# Reading an antibody interface one replacement at a time

The target is the KTSC domain-containing protein from Paenibacillus.

Target sequence: MMIRLNEYRYKEEYTYHLLQSLKNGEAEVFRKDFQELHPSDRAHFFLELSESGRCRVYSVLSPGEFGELYAELTSGMQTRCMQELNRPPAAQMLNKSG

Starting antibody: VH: EVQLQQSGPGLVKPSQTLSLTCAISGDSVSSTSANWNWIRQSPSRGLEWLGRTFYLSRWRNDYAVSVKSRITINPDTSKNQFSLQLNSVTPEDTAVYYCARGTSSEFYPPFMTGLDVWGQGTMVTVSS VL: QAVVTQPASVSGSPGQSITISCTGTSSGVEGYNNISWYQQHPGKAPKLIIYEVSKRPSGISYRFSGSKSGNTASLTISGLQAEDEANYYCSSNLYGASFGGGTKVTVL

Backbone model:
Amino acid sequence: MMIRLNEYRYKEEYTYHLLQSLKNGEAEVFRKDFQELHPSDRAHFFLELSESGRCRVYSVLSPGEFGELYAELTSGMQTRCMQELNRPPAAQMLNKSG
Amino acid sequence: EVQLQQSGPGLVKPSQTLSLTCAISGDSVSSTSANWNWIRQSPSRGLEWLGRTFYLSRWRNDYAVSVKSRITINPDTSKNQFSLQLNSVTPEDTAVYYCARGTSSEFYPPFMTGLDVWGQGTMVTVSS
Amino acid sequence: QAVVTQPASVSGSPGQSITISCTGTSSGVEGYNNISWYQQHPGKAPKLIIYEVSKRPSGISYRFSGSKSGNTASLTISGLQAEDEANYYCSSNLYGASFGGGTKVTVL
Repeated sequence: MMIRLNEYRYKEEYTYHLLQSLKNGEAEVFRKDFQELHPSDRAHFFLELSESGRCRVYSVLSPGEFGELYAELTSGMQTRCMQELNRPPAAQMLNKSG
Repeated sequence: EVQLQQSGPGLVKPSQTLSLTCAISGDSVSSTSANWNWIRQSPSRGLEWLGRTFYLSRWRNDYAVSVKSRITINPDTSKNQFSLQLNSVTPEDTAVYYCARGTSSEFYPPFMTGLDVWGQGTMVTVSS
Repeated sequence: QAVVTQPASVSGSPGQSITISCTGTSSGVEGYNNISWYQQHPGKAPKLIIYEVSKRPSGISYRFSGSKSGNTASLTISGLQAEDEANYYCSSNLYGASFGGGTKVTVL
């Protein structure tokens, strides 16, 4: 069963929980709770992240899970994802710290 | 050093609009790492967050449910300021009003982490 | 909207440590690790002293520390001094802020 955030009573707490699991490196908790969201809500959450937040998502999702997310993004954001995935690790670290 | 300077009238008649302005120095109202808030304080309600404006890909607003139908917060990039308008005031809106800069969560900028710079406060009395 | 509660007052003698609690009503504080604390002296604006549960802004004394256990966040003031006498507010933050009712700290 998929969760629709705009109809979910505790939507802010759900979003906060996702962020905490992502921030703390709790990859399996993040993947489980992220995948319970409707695909459009996954895309919305992802688009609201900073570049460093997006980079953290790239590191925790499997290729298949990322592919499902990627399919929901606009072509402009798909291009940005590809650029961020190809960026050298040192540049990604600078963006994460900044 | 970031500083916030408030201005606006301290006396407003019931049913009128309360209008306040907060001038920013040492930062930009369009900074993507900050958000710009209004808070009020009264003996009966304590500290009460009213709302904010900030730029994240576009200008955004978040308003407290209690005032959402009456409040507007706008940036003014040319003057590096932001404003509060609260419509249809009653004596229950009497309070000290503060503007404050908020900081953003590292990974999720729409979430704020704290109010790190505050204006001096403006006492607003709503009375006939 | 998260609701957080604080004790009305706490007192201590100079040099002692005191702790102020900030408790959520349901999943509030436990589900929200984005807790900040403010100090307010009479006639002054609040001042941020702790953010994200335990982080101190630049210029804030090491005597102020924050922690969280379960649904309760705590502010500890060690080495209590006369200038610590003030009101202290916790806030649970997300898209906005939800303030506690405040705690008056008295230095005996």

Every structure and every binding outcome below is a computer's prediction, not a laboratory measurement.

## 1. HC Y108->N

Q: HC and LC are the antibody's heavy and light chains, each numbered straight through from its first residue. In the starting design, the current lead, Y108 in the third HC loop (CDR-H3) packs against target residues T15, L19, F45 and E48. What happens when a small, polar asparagine replaces this large aromatic residue?

A: The variant ranks far worse, and the starting design remains the current lead. The model no longer places N108 reliably against the target. Asparagine probably has too little nonpolar surface to replace the tyrosine ring.

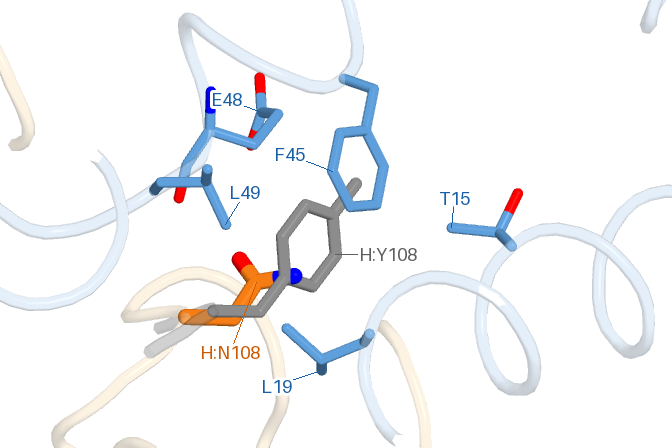
HC Y108->N, with the old side chain in gray, the new one in orange and target residues T15, L19, F45, E48 and L49 in blue. Here and below, any dashes link polar atoms that lie close in one sampled model; the text follows the consensus of the predictions, so the two can differ.

## 2. HC P110->L

Q: Two positions along the same loop, HC P110 rests against target E48. How does leucine, also nonpolar but larger, do here?

A: Predicted binding is weaker, so P110 stays. L110 still touches target E48, but HC P109 loses its packing on target L49, and the LC N33 backbone loses a hydrogen bond to target Y16. Those losses may contribute to the result.

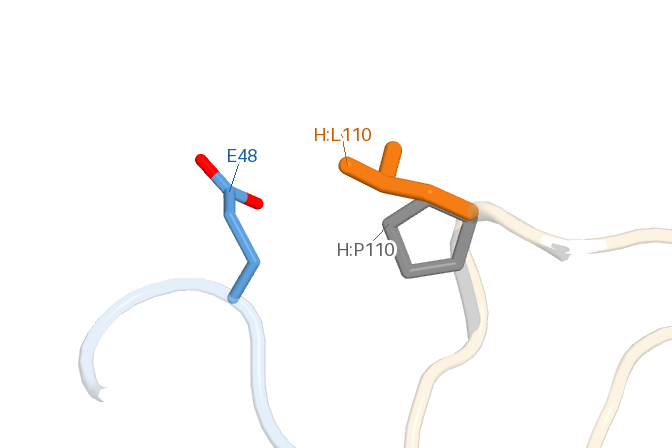
HC P110->L beside target residue E48.

## 3. LC G31->N

Q: LC G31, in the first light-chain loop (CDR-L1), has no steady contact with the target. Does a polar side chain change anything?

A: Hardly: the variant ranks about level with the current lead, which is kept. N31 only grazes target Y16, probably too slight a contact to matter.

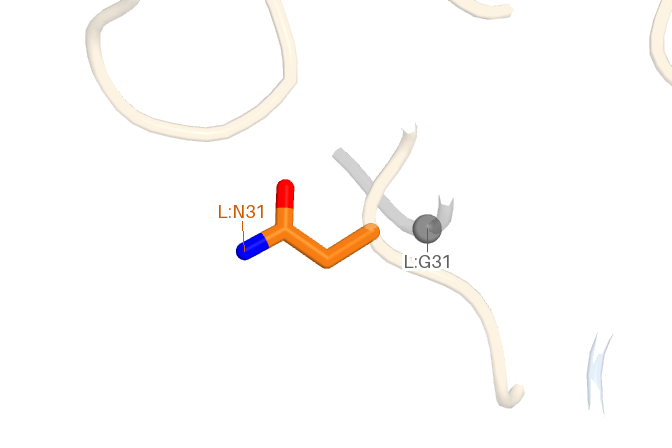
LC G31->N, with no target residue close enough to be drawn.

## 4. HC F107->L

Q: HC F107, in CDR-H3, packs on target K23, S52, G53 and R56, while its backbone hydrogen-bonds to target S50. What if leucine, smaller and not aromatic, takes its place?

A: This variant ranks better and becomes the current lead. L107 keeps all those contacts and adds packing on target L19. Nearby, LC Y32 gains packing on target Y16 as LC N33 loses its own. The smaller nonpolar side chain may simply fit this surface better.

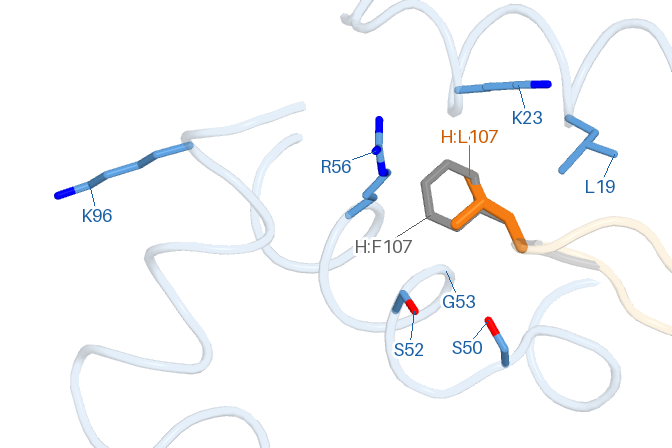
HC F107->L among target residues L19, K23, S50, S52, G53, R56 and K96.

## 5. LC V29->I

Q: LC V29, in CDR-L1, packs on target E13. Isoleucine is slightly larger and equally nonpolar. Is the difference felt?

A: No clear change appears in predicted binding, and the current lead keeps V29. I29 has no steady contact with the target, which suggests that the valine's touch on E13 counts for little.

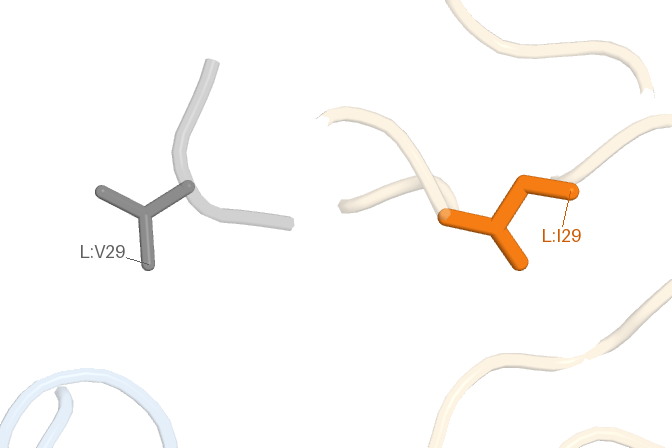
LC V29->I, with the old binder laid onto the new pose and no target residue close enough to be drawn.

## 6. HC S105->V

Q: HC S105, near the start of the CDR-H3 contact stretch, just brushes target L19. What does a nonpolar valine do in place of this small polar residue?

A: It ranks far worse, leaving the current lead unchanged. The model gives no dependable placement for V105. Serine's faint contact doesn't explain so large a drop, and the cause stays open.

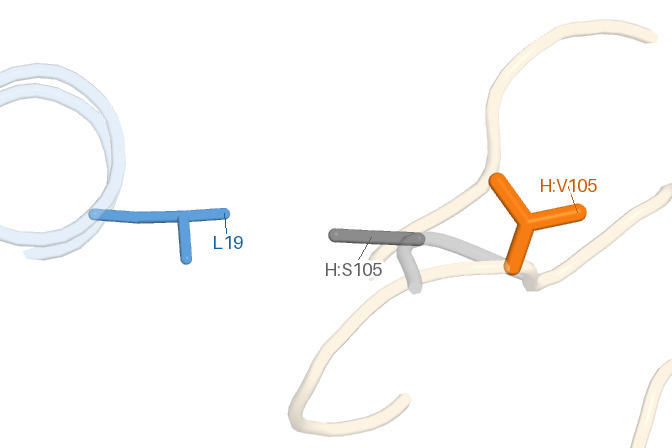
HC S105->V, with the variant laid onto the earlier design's pose near target residue L19.

## 7. HC P110->L

Q: The replacement from trial 2 returns, this time with HC L107 in place. P110 again packs on target E48. Does the new background alter the result?

A: Predicted binding is much weaker, and P110 stays in the current lead. L110 holds on to target E48, and the LC N34 backbone even gains a hydrogen bond to target Y16. The listed contacts therefore don't explain the loss.

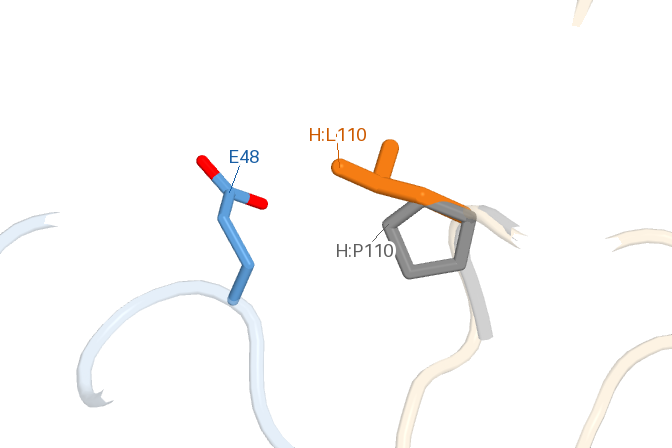
HC P110->L beside target residue E48, in the design carrying HC L107.

## 8. LC E52->Y

Q: LC E52, in the second light-chain loop (CDR-L2), forms a salt bridge with target K23. What follows when an uncharged aromatic residue stands there instead?

A: The result is far worse, so the current lead retains E52. Y52 has no reliable placement in the model. Tyrosine cannot supply the negative charge that pairs with the lysine, a likely part of the problem.

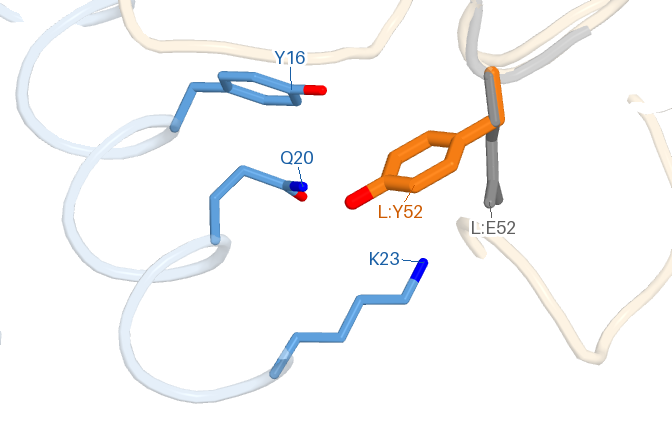
LC E52->Y, with the variant laid onto the earlier design's pose near target residues Y16, Q20 and K23.

## 9. HC F111->I

Q: HC F111, late in CDR-H3, packs on target T15, Y16 and L19. Can isoleucine, nonpolar but without a ring, do the same work?

A: Not according to the prediction, which ranks it far worse; F111 stays in the current lead. The whole pose shifts, and I111 only skims target Y16 and L19. The missing aromatic surface is a plausible reason.

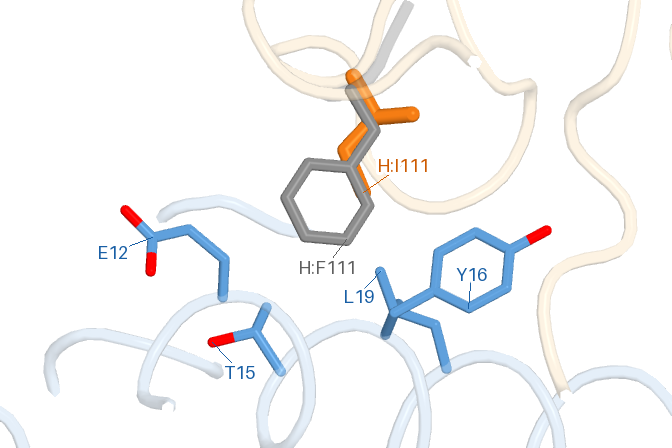
HC F111->I among target residues E12, T15, Y16 and L19.

## 10. HC Y108->W

Q: In the current lead, HC Y108 packs on target T15, L19, F45, E48 and L49. Tryptophan is aromatic too, but bulkier. How does it compare?

A: It ranks far worse, and Y108 is kept. W108 touches the same five target residues, yet its neighbor HC L107 loses its packing on target L19 and one of its backbone hydrogen bonds to target S50. The extra bulk may disturb that neighbor.

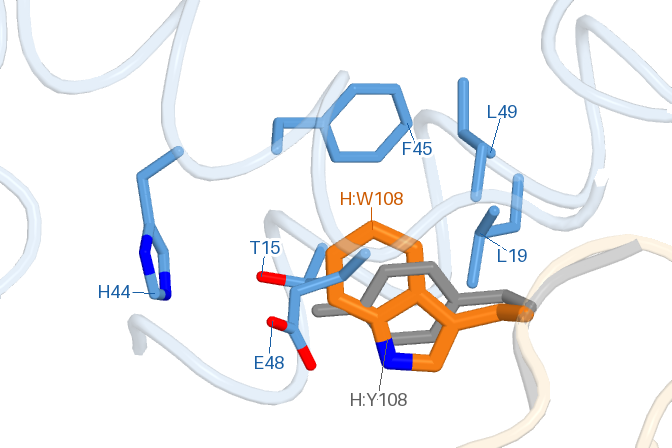
HC Y108->W among target residues T15, L19, H44, F45, E48 and L49.

## 11. HC S57->L

Q: HC S57 lies in the second heavy-chain loop (CDR-H2) and has no steady contact with the target. What does a larger, nonpolar leucine do there?

A: Predicted binding is stronger, and the variant is the new current lead. L57 packs on target L47, M77 and R80. HC L56 also gains packing on target E48, and HC Y108 a hydrogen bond to it. Some contacts go: HC L107 with target L19, HC Y108 with L49, and LC Y95 with E12. The new nonpolar contact probably outweighs them.

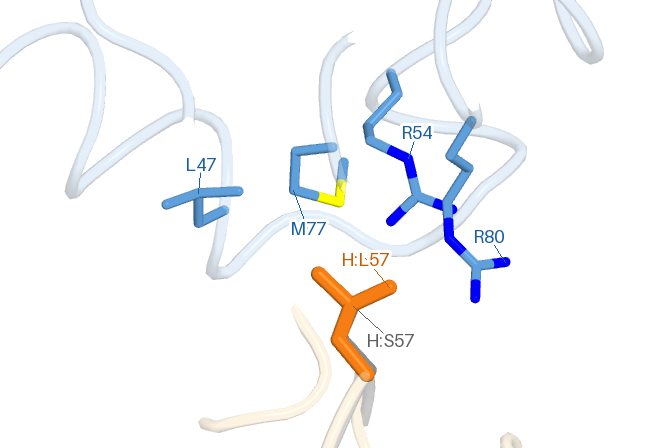
HC S57->L near target residues L47, R54, M77 and R80, with the old binder laid onto the new pose.

## 12. HC L57->V

Q: The newly placed HC L57 packs on target L47, M77 and R80. Is the shorter valine enough?

A: This one ranks worse, so the current lead keeps L57. V57 makes no steady contact with the target, although HC Y108 regains packing on target L49. Valine is probably too small to reach what leucine reaches.

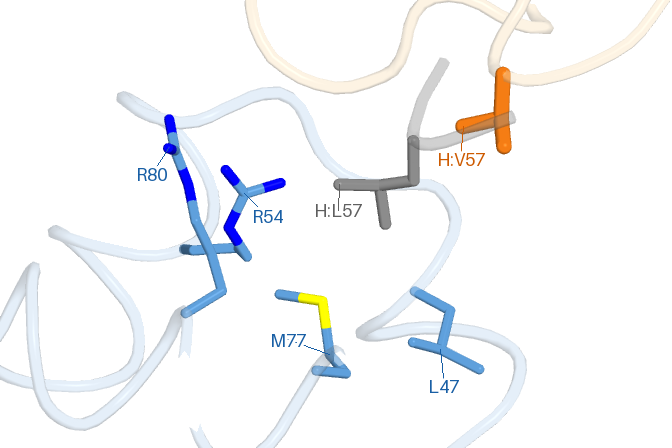
HC L57->V near target residues L47, R54, M77 and R80.

## 13. HC S105->D

Q: Position 105 of HC comes up again. Its serine now has no steady contact with the target. What does a negatively charged aspartate do?

A: It ranks better and becomes the current lead. D105 forms a salt bridge with target K23, an attraction of opposite charges that likely helps. Elsewhere, HC Y108 packs on target L49 again, the LC N33 backbone hydrogen-bonds to target Y16, and LC Y95 packs on target E12.

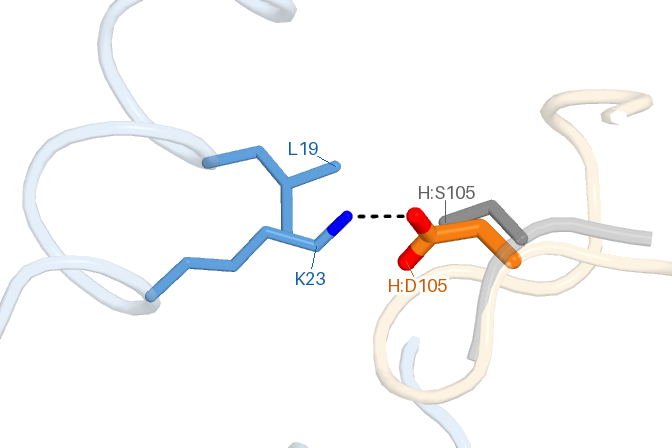
HC S105->D near target residues L19 and K23.

## 14. LC Y95->R

Q: LC Y95, in the third light-chain loop (CDR-L3), packs on target E12. Does a positive charge do anything for this acidic neighborhood?

A: Predicted binding is about the same, and Y95 remains in the current lead. R95 still packs on target E12 and adds a salt bridge with target E48. What the new charge pair gives may be offset by the loss of the aromatic ring.

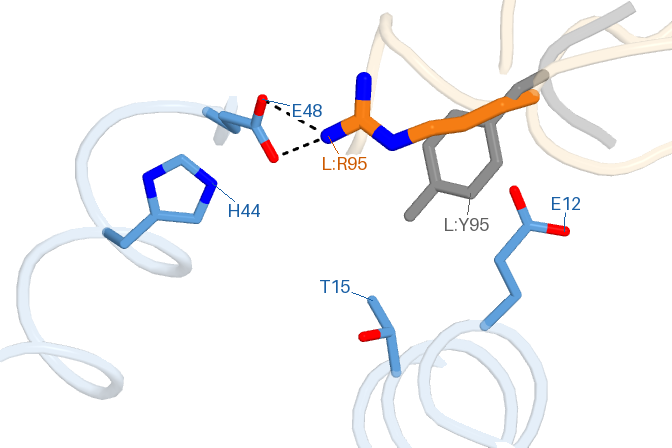
LC Y95->R among target residues E12, T15, H44 and E48.

## 15. LC L94->R

Q: Next door, LC L94 packs on target E12 and Y16. How does arginine perform there?

A: Worse than the current lead, which keeps L94. R94 gains a salt bridge with target E12 but no longer packs on target Y16, and HC Y108 loses target L49. Here the nonpolar contact seems worth more than the added charge.

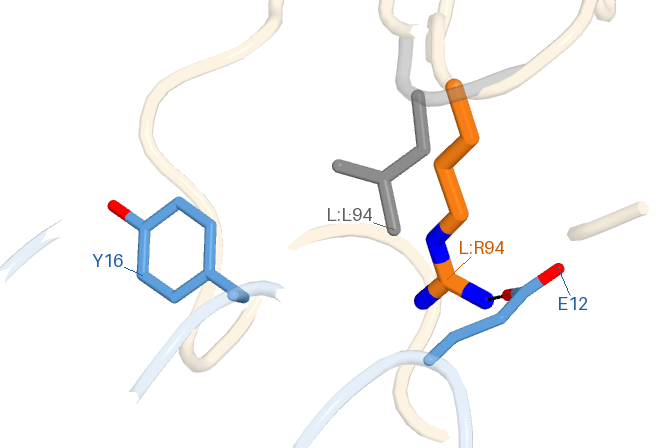
LC L94->R near target residues E12 and Y16.

## 16. LC E30->R

Q: LC E30, in CDR-L1, has no steady contact with the target. Does reversing its charge matter?

A: Apparently not: the two designs rank about equally, and the current lead stands. R30 has no steady contact either, which fits the flat result.

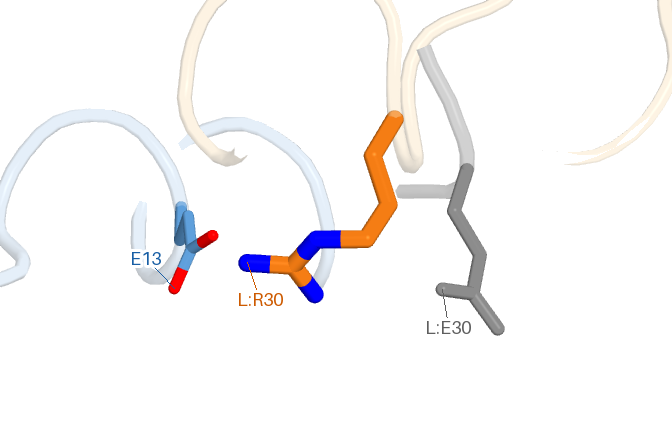
LC E30->R near target residue E13.

## 17. LC G31->Y

Q: LC G31 now lightly touches target Y16 and H17. What does a full aromatic side chain add?

A: Contacts, but no clear change in predicted binding, so G31 stays in the current lead. The Y31 side chain hydrogen-bonds to the backbone of target E13 and packs on target E13 and Y16. Why this brings no gain, the contacts don't say.

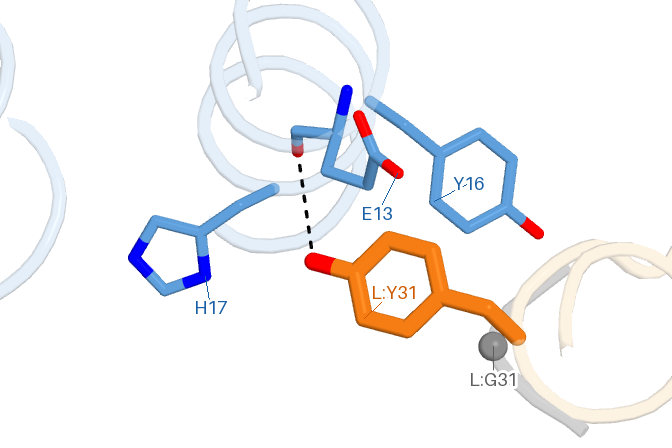
LC G31->Y among target residues E13, Y16 and H17.

## 18. HC Y108->I

Q: HC Y108 now packs on target T15, L19, F45, E48 and L49, and hydrogen-bonds to E48. Can isoleucine stand in for it?

A: It ranks far worse, and the current lead is unchanged. I108 keeps only target L19, F45 and L49. HC R60 swaps its salt bridge with target E48 for a hydrogen bond to the backbone of target L47, while LC Y95 gains a hydrogen bond to E48. Isoleucine has neither tyrosine's ring nor its polar group, a likely handicap.

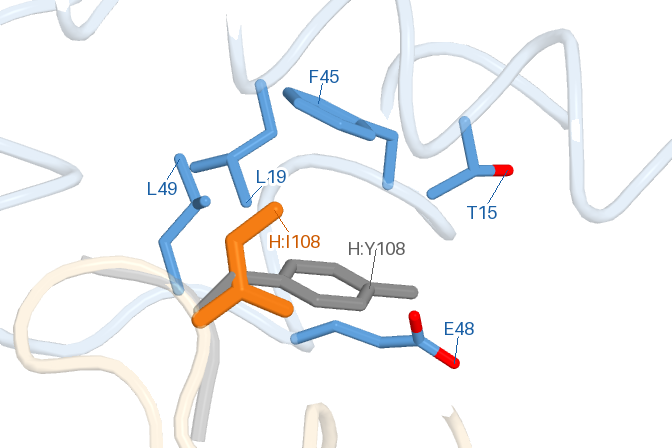
HC Y108->I among target residues T15, L19, F45, E48 and L49.

## The overall best

The best design is the one from trial 13, carrying HC F107->L, S57->L and S105->D. It ranks far better than the starting antibody, by prediction only.

Final antibody: VH: EVQLQQSGPGLVKPSQTLSLTCAISGDSVSSTSANWNWIRQSPSRGLEWLGRTFYLLRWRNDYAVSVKSRITINPDTSKNQFSLQLNSVTPEDTAVYYCARGTSDELYPPFMTGLDVWGQGTMVTVSS VL: QAVVTQPASVSGSPGQSITISCTGTSSGVEGYNNISWYQQHPGKAPKLIIYEVSKRPSGISYRFSGSKSGNTASLTISGLQAEDEANYYCSSNLYGASFGGGTKVTVL

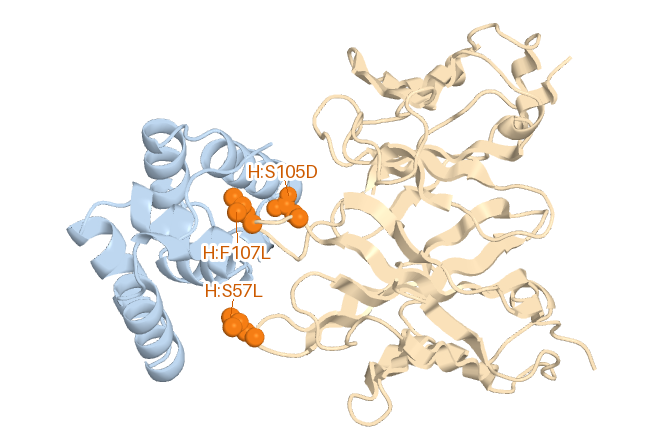
The whole final complex, with the target in pale blue, the binder in pale orange and the side chains that differ from the start as orange spheres.

## What this target wants from a binder

The predictions favor an interface centered on CDR-H3. At HC 108 they favor tyrosine: asparagine, tryptophan and isoleucine all rank far worse, so neither nonpolar character nor an aromatic ring is enough alone. HC 111 favors phenylalanine over isoleucine against target T15, Y16 and L19. HC 107 favors leucine over phenylalanine, and HC 110 favors proline over leucine in both backgrounds tried.

In CDR-H2, HC 57 favors a nonpolar side chain long enough to reach target L47; serine and valine fall short. HC R60 pairs with target E48 in the final model, but no trial replaces it.

Target K23 favors a negative partner. At HC 105, aspartate ranks better than serine, while valine, tried in an earlier background, ranks far worse. LC E52 pairs with K23 early on, and tyrosine there is far worse. In the final model HC D105 makes that salt bridge instead, so whether E52 still matters is untested.

On the light chain, LC 94 favors leucine over arginine, even beside acidic target E12. LC 29, 30, 31 and 95 tolerate the replacements tried, with little predicted effect.

What to avoid, then, is trading a well-packed nonpolar or aromatic side chain for a charge, a smaller residue or extra bulk on the strength of contacts alone. Several variants here keep or gain contacts without ranking better.